# Mutating a minibinder against a DUF4258 domain-containing protein

A strand tyrosine lies amid arginines, lysines and other aromatic residues at the site studied here, on a DUF4258 domain-containing protein. The binder was a helical miniprotein of 76 residues. All structures and binding outcomes below were computed, and none was measured.

Target sequence: MDVILTDHARFEIQRRGIEEADIVAVINRPQQRIPSLKGRTILQSKYFDKTEGKEMLLRIIGKESPKQFIVITAYKTSKVEKYWVKEAKK

Starting binder sequence: MTEKEKEYAQMVKEMLEVLKNGGKSPSPEKEKEYAKMIAEVSPAIIYSSVEKVLGPEYSREEVREKTSAIYAFFYQ

Co-folded model of the target and the binder:
Amino acid sequence: MDVILTDHARFEIQRRGIEEADIVAVINRPQQRIPSLKGRTILQSKYFDKTEGKEMLLRIIGKESPKQFIVITAYKTSKVEKYWVKEAKK
Amino acid sequence: MTEKEKEYAQMVKEMLEVLKNGGKSPSPEKEKEYAKMIAEVSPAIIYSSVEKVLGPEYSREEVREKTSAIYAFFYQ
């Protein structure tokens, strides 16, 4: 799947020290895929952030089509519980 | 604050109100206006405008979250 970043997405990941490779990795194998307003798709995964020294959530919001994902924005957040979709207990 | 900065702050305030009201779309004319702003104005200026509208009680993480929500909703 082709990954295309908007100007804002490039600005945000550069400003926050998020690597494009990490964005691509989450898009290829997201832990959660959540539909959003106006037909957007949220792809998100938990990871250990070495700089912050704790678990964080990488959230990617964009427009998904069969052949490409256009990244509108992406950010990392310490507020994992706020955004993590809770599932039935295993 | 320049006249342009006041315009940006007003538009950001309006966009945040749309998001606060459950994302109910504004008029088609307003939606185009907001989309044009975020397409033409640099991301740094948009971020700064959000920061000014929210004020100092909001963390940088919260400002970033609100800025991302604006782009996620209004990008065309």
């Amino acid at each position: 799947m082709d990954v295309i970043l908007t100007d804002h997405a490039r600005f945000e990941i550069q400003r926050r020290g998020i690597e494009e490779a990490d964005i691509v990795a989450v898009i290829n194998r997201p832990q959660q895929r959540i539909p959003s307003l106006k037909g957007r798709t949220i792809l998100q995964s938990k990871y250990f952030d070495k700089t912050e020294g704790k678990e964080m959530l990488l959230r990617i919001i964009g427009k998904e089509s069969p052949k490409q994902f256009i990244v509108i924005t992406a950010y990392k957040t310490s507020k994992v519980e706020k955004y993590w979709v809770k599932e039935a207990k295993k | 604050m320049t006249e342009k900065e006041k315009e940006y702050a007003q538009m950001v305030k309006e966009m945040l109100e749309v998001l606060k009201n459950g994302g109910k779309s504004p008029s088609p004319e307003k939606e185009k206006e907001y989309a044009k702003m975020i397409a033409e104005v640099s991301p740094a200026i948009i971020y700064s405008s959000v920061e000014k509208v929210l004020g100092p009680e909001y963390s940088r993480e919260e400002v970033r979250e609100k800025t991302s929500a604006i782009y996620a909703f209004f990008y065309q």

Each round mutated the working design, the best so far, and was compared with it.

## Round 1: Arg60Phe, Phe73Glu, Tyr75Leu

Binder Arg60 lay near the like-charged target Arg15. Binder Phe73 packed against target Leu37 and Lys38, and binder Tyr75 against target Thr6, Lys63 and Ile72. The variant was far less likely to bind, by the model, and had no reliable placement. Removing both aromatic rings may have loosened this end of the interface, though the mutations were not separated.

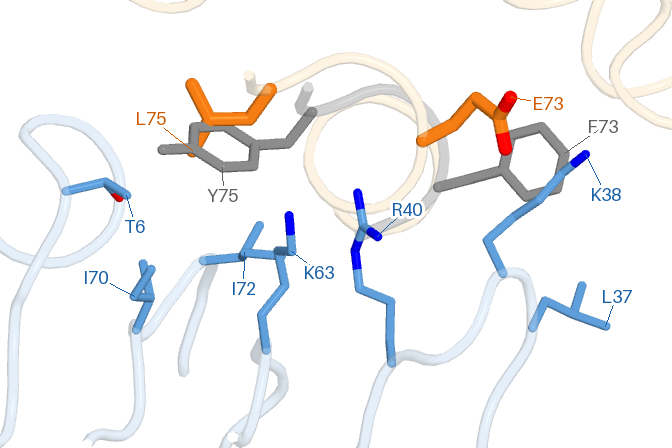
Binder Tyr75Leu and Phe73Glu near target Leu37, Lys38 and Ile72, with old side chains gray, new ones orange and target residues blue. Throughout, dashed lines are the polar contacts of just the one model drawn; a bond that most other predictions lack is treated as absent in the text.

## Round 2: Tyr71Phe, Phe73Tyr

Binder Tyr71 rested on target His8, and binder Phe73 on target Leu37 and Lys38. Predicted binding was essentially unchanged, and the starting design stayed. Both new rings kept these contacts, suggesting that a hydroxyl mattered little at either position.

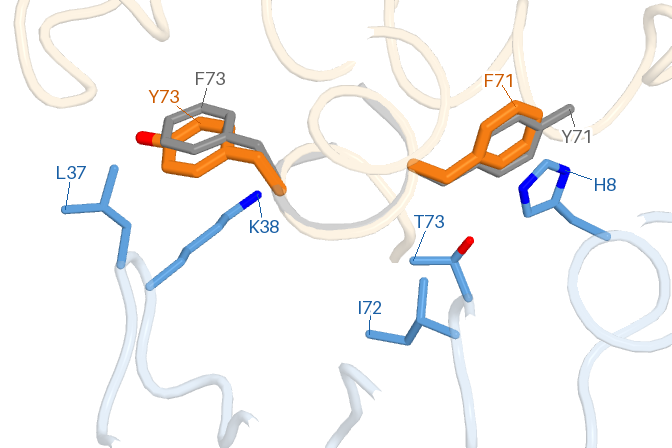
Binder Phe73Tyr and Tyr71Phe with target His8, Leu37 and Lys38.

## Round 3: Arg64Thr

Arg64, in the binder's fourth helix, pressed against target Arg16, positive charge beside positive charge. The mutation was predicted to improve binding greatly and entered the working design. Thr64 packed against target Glu12 and Tyr75 and hydrogen-bonded to Arg16. A small neutral residue probably relieved both repulsion and crowding.

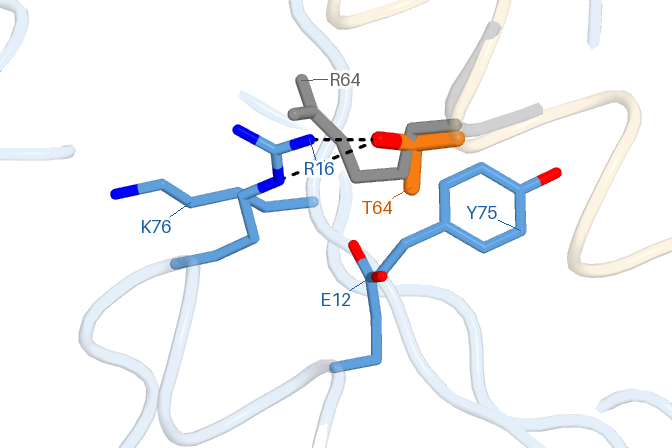
Binder Arg64Thr with target Glu12, Arg16 and Tyr75.

## Round 4: Pro43Phe, Ala44Leu, Glu65Phe

Pro43 and Ala44, in the binder's third helix, lay against target Phe11, with Pro43 also on His8. Binder Glu65 contacted target Tyr75, Lys82 and Tyr83. The predicted effect was strongly negative, and no dependable complex emerged. Every replacement was larger, so crowding was a plausible cause.

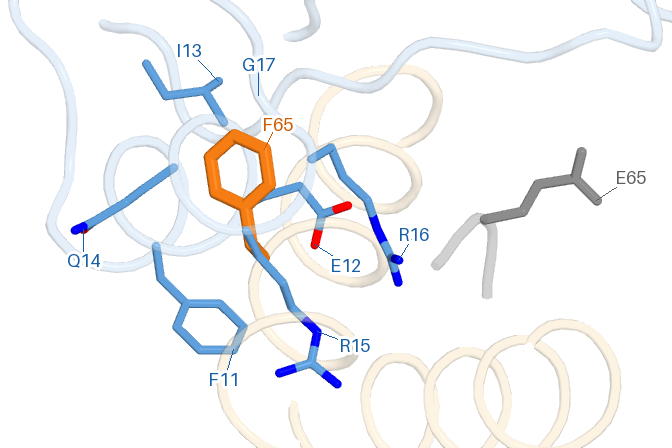
Binder Glu65Phe, overlaid on the earlier design's pose, with target Phe11, Arg15 and Arg16.

## Round 5: Arg60Asp

Binder Arg60 now sat near the positive charge of target Arg16. Reversing its charge made no appreciable difference to predicted binding, and the mutation was not kept. Asp60 only grazed Arg16, apparently too distant for a salt bridge.

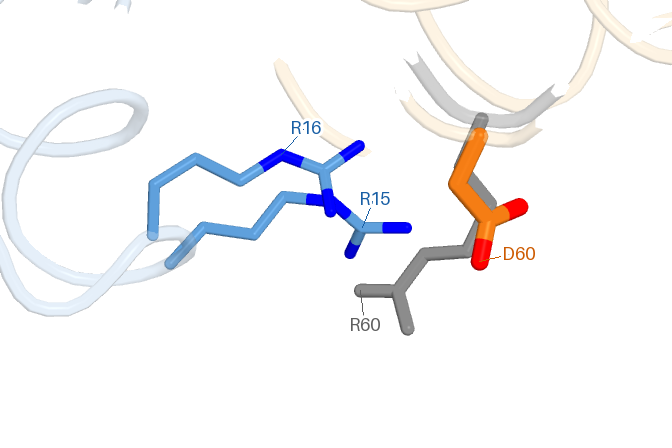
Binder Arg60Asp with target Arg15 and Arg16.

## Round 6: Tyr75Arg

Binder Tyr75, in the terminal loop, packed against target Thr6, Lys63 and Ile72, while its backbone bonded to Arg40. The variant scored far below the working design. Arg75 kept the backbone bond and Ile72 but exchanged Thr6 and Lys63 for His8, and the binder lost packing on target Phe11 and Arg15. A flexible cation probably replaced the ring poorly on this basic surface.

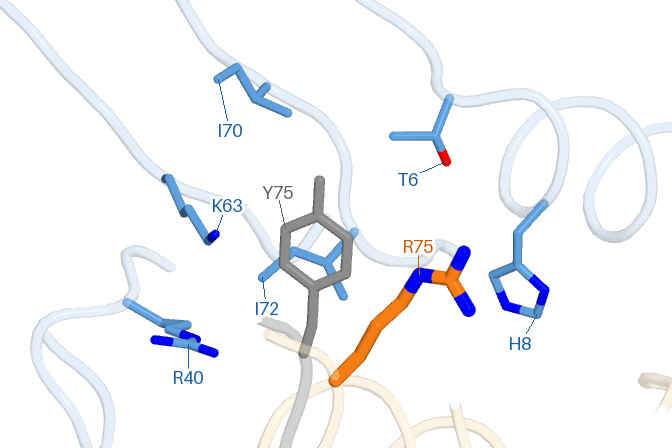
Binder Tyr75Arg with target Thr6, His8, Lys63 and Ile72.

## Round 7: Glu31Leu, Glu62Asp, Glu65Asp

These binder glutamates formed salt bridges with target Lys38, Lys79 and Lys82, respectively. The mutations were expected to hurt binding severely, and the binder could not be placed with confidence. Removing one charge and shortening the reach of the others may have disrupted the pairing.

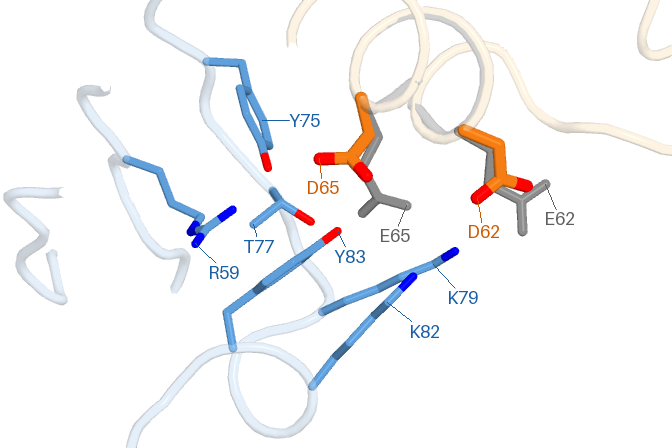
Binder Glu65Asp and Glu62Asp, overlaid on the earlier design's pose, with target Lys79, Lys82 and Tyr83.

## Round 8: Gly22His, Glu61Asp, Tyr71Gly

Binder loop residue Gly22 skimmed target Leu37, Glu61 hydrogen-bonded to target Ser78 and packed against Thr77, and Tyr71 lay on target His8. By the model, the variant was much less likely to bind. His22 remained peripheral, Asp61 scarcely reached Ser78, and Gly71 left His8. Lost hydrogen bonds and a helix loosened by glycine could each have contributed.

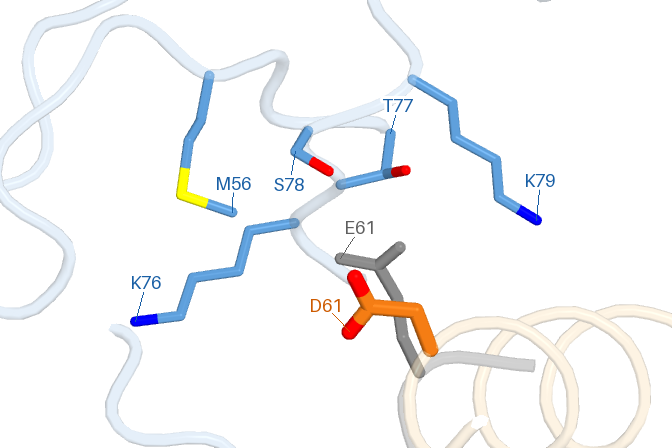
Binder Glu61Asp with target Thr77, Ser78 and Lys79.

## Round 9: Arg60His

Binder Arg60 still lay close to target Arg16. Histidine was predicted to impair binding. His60 made only glancing contact with target Arg15. The contacts did not explain the loss, but removing this positive charge was evidently not enough to help.

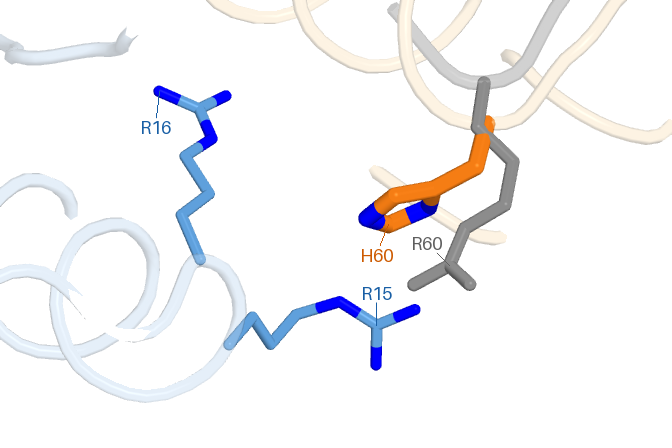
Binder Arg60His with target Arg15 and Arg16.

## Round 10: Ser68Tyr

Ser68, in the binder's fourth helix, hydrogen-bonded to target Thr73 and nestled against Thr73 and Tyr75. The predicted effect was large and negative, with no credible bound arrangement. There was probably no room for a ring so close to the target strand.

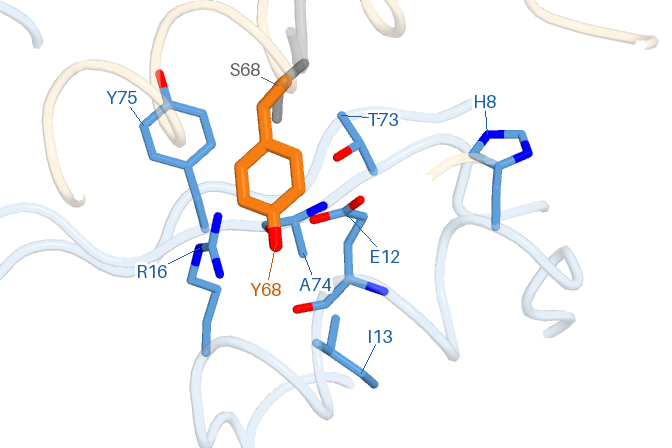
Binder Ser68Tyr with target Glu12, Thr73 and Tyr75.

## Round 11: Tyr71Thr

Binder Tyr71 packed against target His8. The variant scored level with the working design and was not adopted. Thr71 still reached His8, suggesting that this contact did not require an aromatic ring.

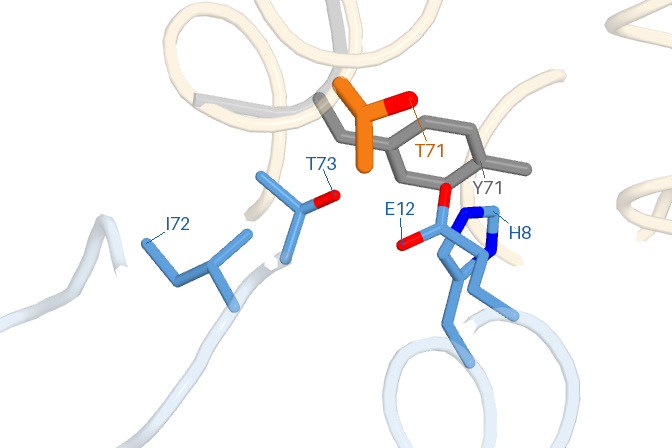
Binder Tyr71Thr with target His8, Ile72 and Thr73.

## Round 12: Tyr47Trp, Tyr75Leu

Binder Tyr47 packed against target Arg15 and hydrogen-bonded to Arg16, while binder Tyr75 covered target Thr6, Lys63 and Ile72. The pair was expected to hurt binding. Trp47 hardly met Arg15, Leu75 moved to target His8, and binder Glu62 lost its salt bridge. Leucine may have covered the tyrosine's patch poorly, although Trp47 could share the blame.

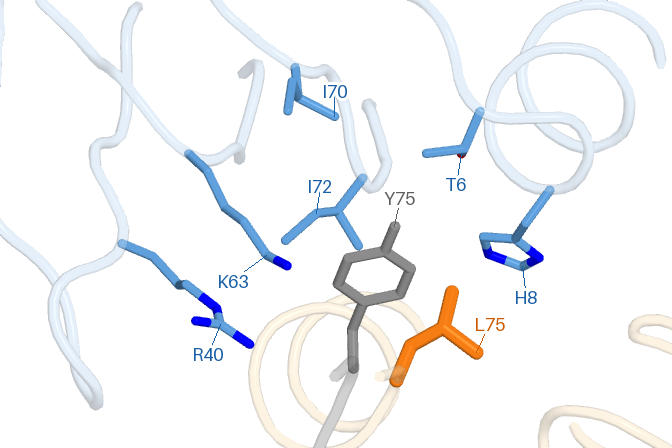
Binder Tyr75Leu with target Thr6, His8, Lys63 and Ile72.

## Round 13: Glu61Ala

Binder Glu61 packed against target Thr77 and Ser78, bonding to both the side chain and backbone of Ser78. The variant was less likely to bind, by the model. Ala61 lost these contacts and merely brushed target Arg16. Glutamate's length and hydrogen-bonding carboxylate probably anchored the helix to this loop.

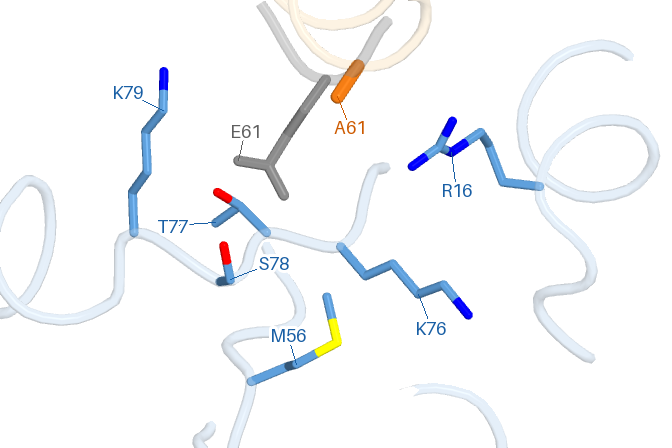
Binder Glu61Ala with target Arg16, Thr77 and Ser78.

## Round 14: Arg60Asp, Glu65Ile

Binder Arg60 faced target Arg16. Binder Glu65 packed against target Tyr75 and Tyr83, hydrogen-bonded to Tyr83 and paired with Lys82. The variant scored above the working design and replaced it. Asp60 now formed salt bridges with target Arg15 and Arg16, while Ile65 kept the packing on both tyrosines. Because Asp60 alone had been neutral, the gain probably came from a hydrophobic side chain against these rings, or from the combination.

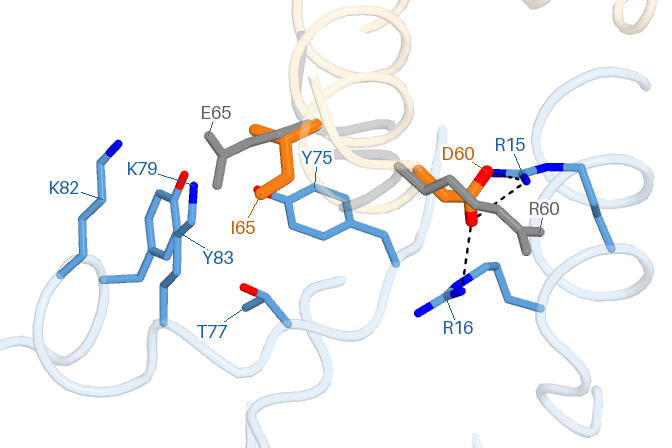
Binder Glu65Ile and Arg60Asp with target Arg15, Arg16, Tyr75 and Tyr83.

## Round 15: Glu61Leu, Ala72Pro

Binder Glu61 hydrogen-bonded to target Thr77 and Ser78. Binder Ala72 packed against target Ile61, with its backbone bonded to Arg40. The mutations were predicted to impair binding sharply, leaving no trustworthy placement. Leucine cannot make glutamate's side-chain bonds, and proline may have distorted the fourth helix.

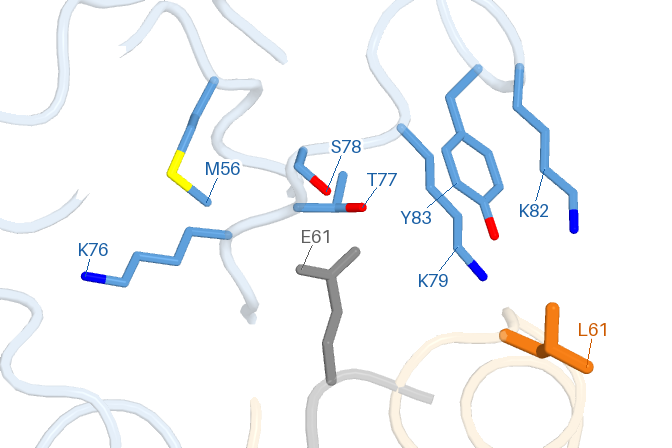
Binder Glu61Leu, overlaid on the earlier design's pose, with target Thr77, Ser78 and Lys79.

## Round 16: Pro43Tyr, Thr64Tyr

Binder Pro43 lay against target His8 and Phe11. Binder Thr64 now hydrogen-bonded to target Glu12 and Arg15 and packed against Glu12 and Tyr75. The variant scored far below the working design, and its position on the target was unresolved. Either tyrosine may have been too bulky.

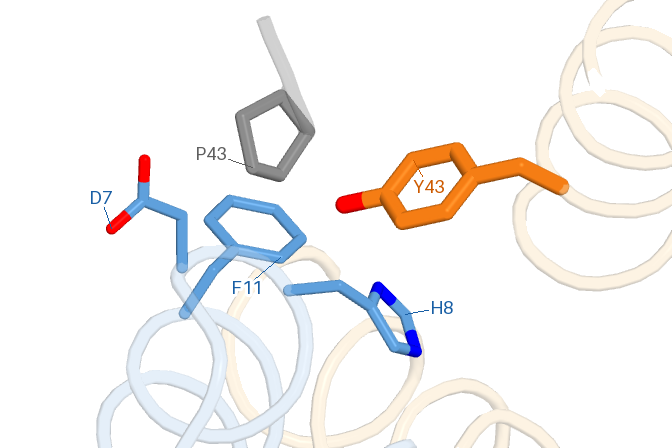
Binder Pro43Tyr, overlaid on the earlier design's pose, with target Asp7, His8 and Phe11.

## Round 17: Pro43Ser, Tyr47Arg, Glu62Asp

Binder Pro43 touched target His8 and Phe11, Tyr47 packed against and hydrogen-bonded to target Arg15, and Glu62 paired with target Lys79. The predicted effect was positive, and all three mutations were kept. Ser43 retained the packing and added a hydrogen bond to His8, Arg47 lay along Phe11 and Arg15, and Asp62 preserved the salt bridge. The added contacts may have outweighed Arg47's repulsion with Arg15 and binder Asp60's lost pairing with Arg16, but no mutation was tested alone.

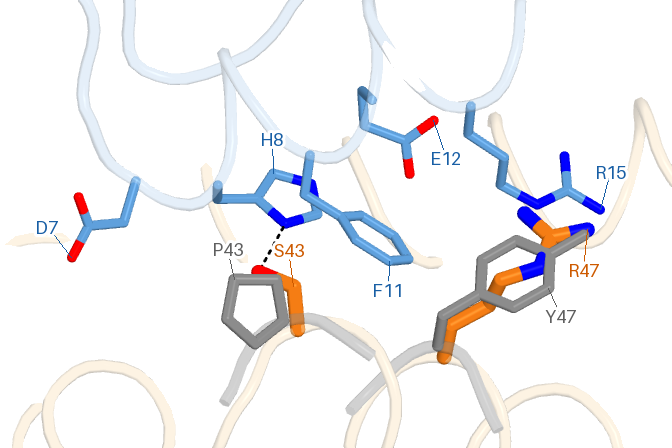
Binder Pro43Ser and Tyr47Arg with target His8, Phe11 and Arg15.

## The final design

The best design overall carried Pro43Ser, Tyr47Arg, Arg60Asp, Glu62Asp, Arg64Thr and Glu65Ile. It was predicted to bind far better than the starting design, with a confidently modelled interface.

Final binder sequence: MTEKEKEYAQMVKEMLEVLKNGGKSPSPEKEKEYAKMIAEVSSAIIRSSVEKVLGPEYSDEDVTIKTSAIYAFFYQ

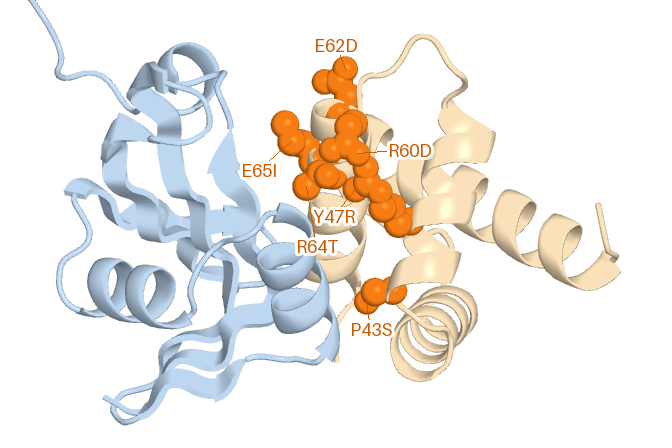
The whole final complex, with the target pale blue, the binder pale orange and side chains that differ from the start as orange spheres.

## What the predictions favored

The binder's fourth helix and terminal loop carried most of the interface. The clearest predicted gain came from small, neutral threonine at binder position 64, beside target Arg16 and Tyr75. The predictions also favored serine at binder position 68 against target Thr73, glutamate at 61 reaching target Thr77 and Ser78, and tyrosine at 75 over target Thr6, Lys63 and Ile72.

Support from combined mutations was less direct. It favored binder Ile65 against the target tyrosines together with Asp60 near target Arg15, and Ser43 and Arg47 against the target helix bearing His8 and Phe11. The best design also kept acids at binder positions 31 and 62 facing target lysines, and Ala72 and aromatic Phe73 with backbones bonded to target Arg40. Binder position 71 tolerated threonine or phenylalanine.

The predictions disfavored arginine at binder positions 64 and 75, histidine at 60, alanine at 61 and a bulky ring at 68. Large aromatics at 43, 64 or 65 and proline at 72 appeared only in combinations with poor predicted binding, and so remained suspect.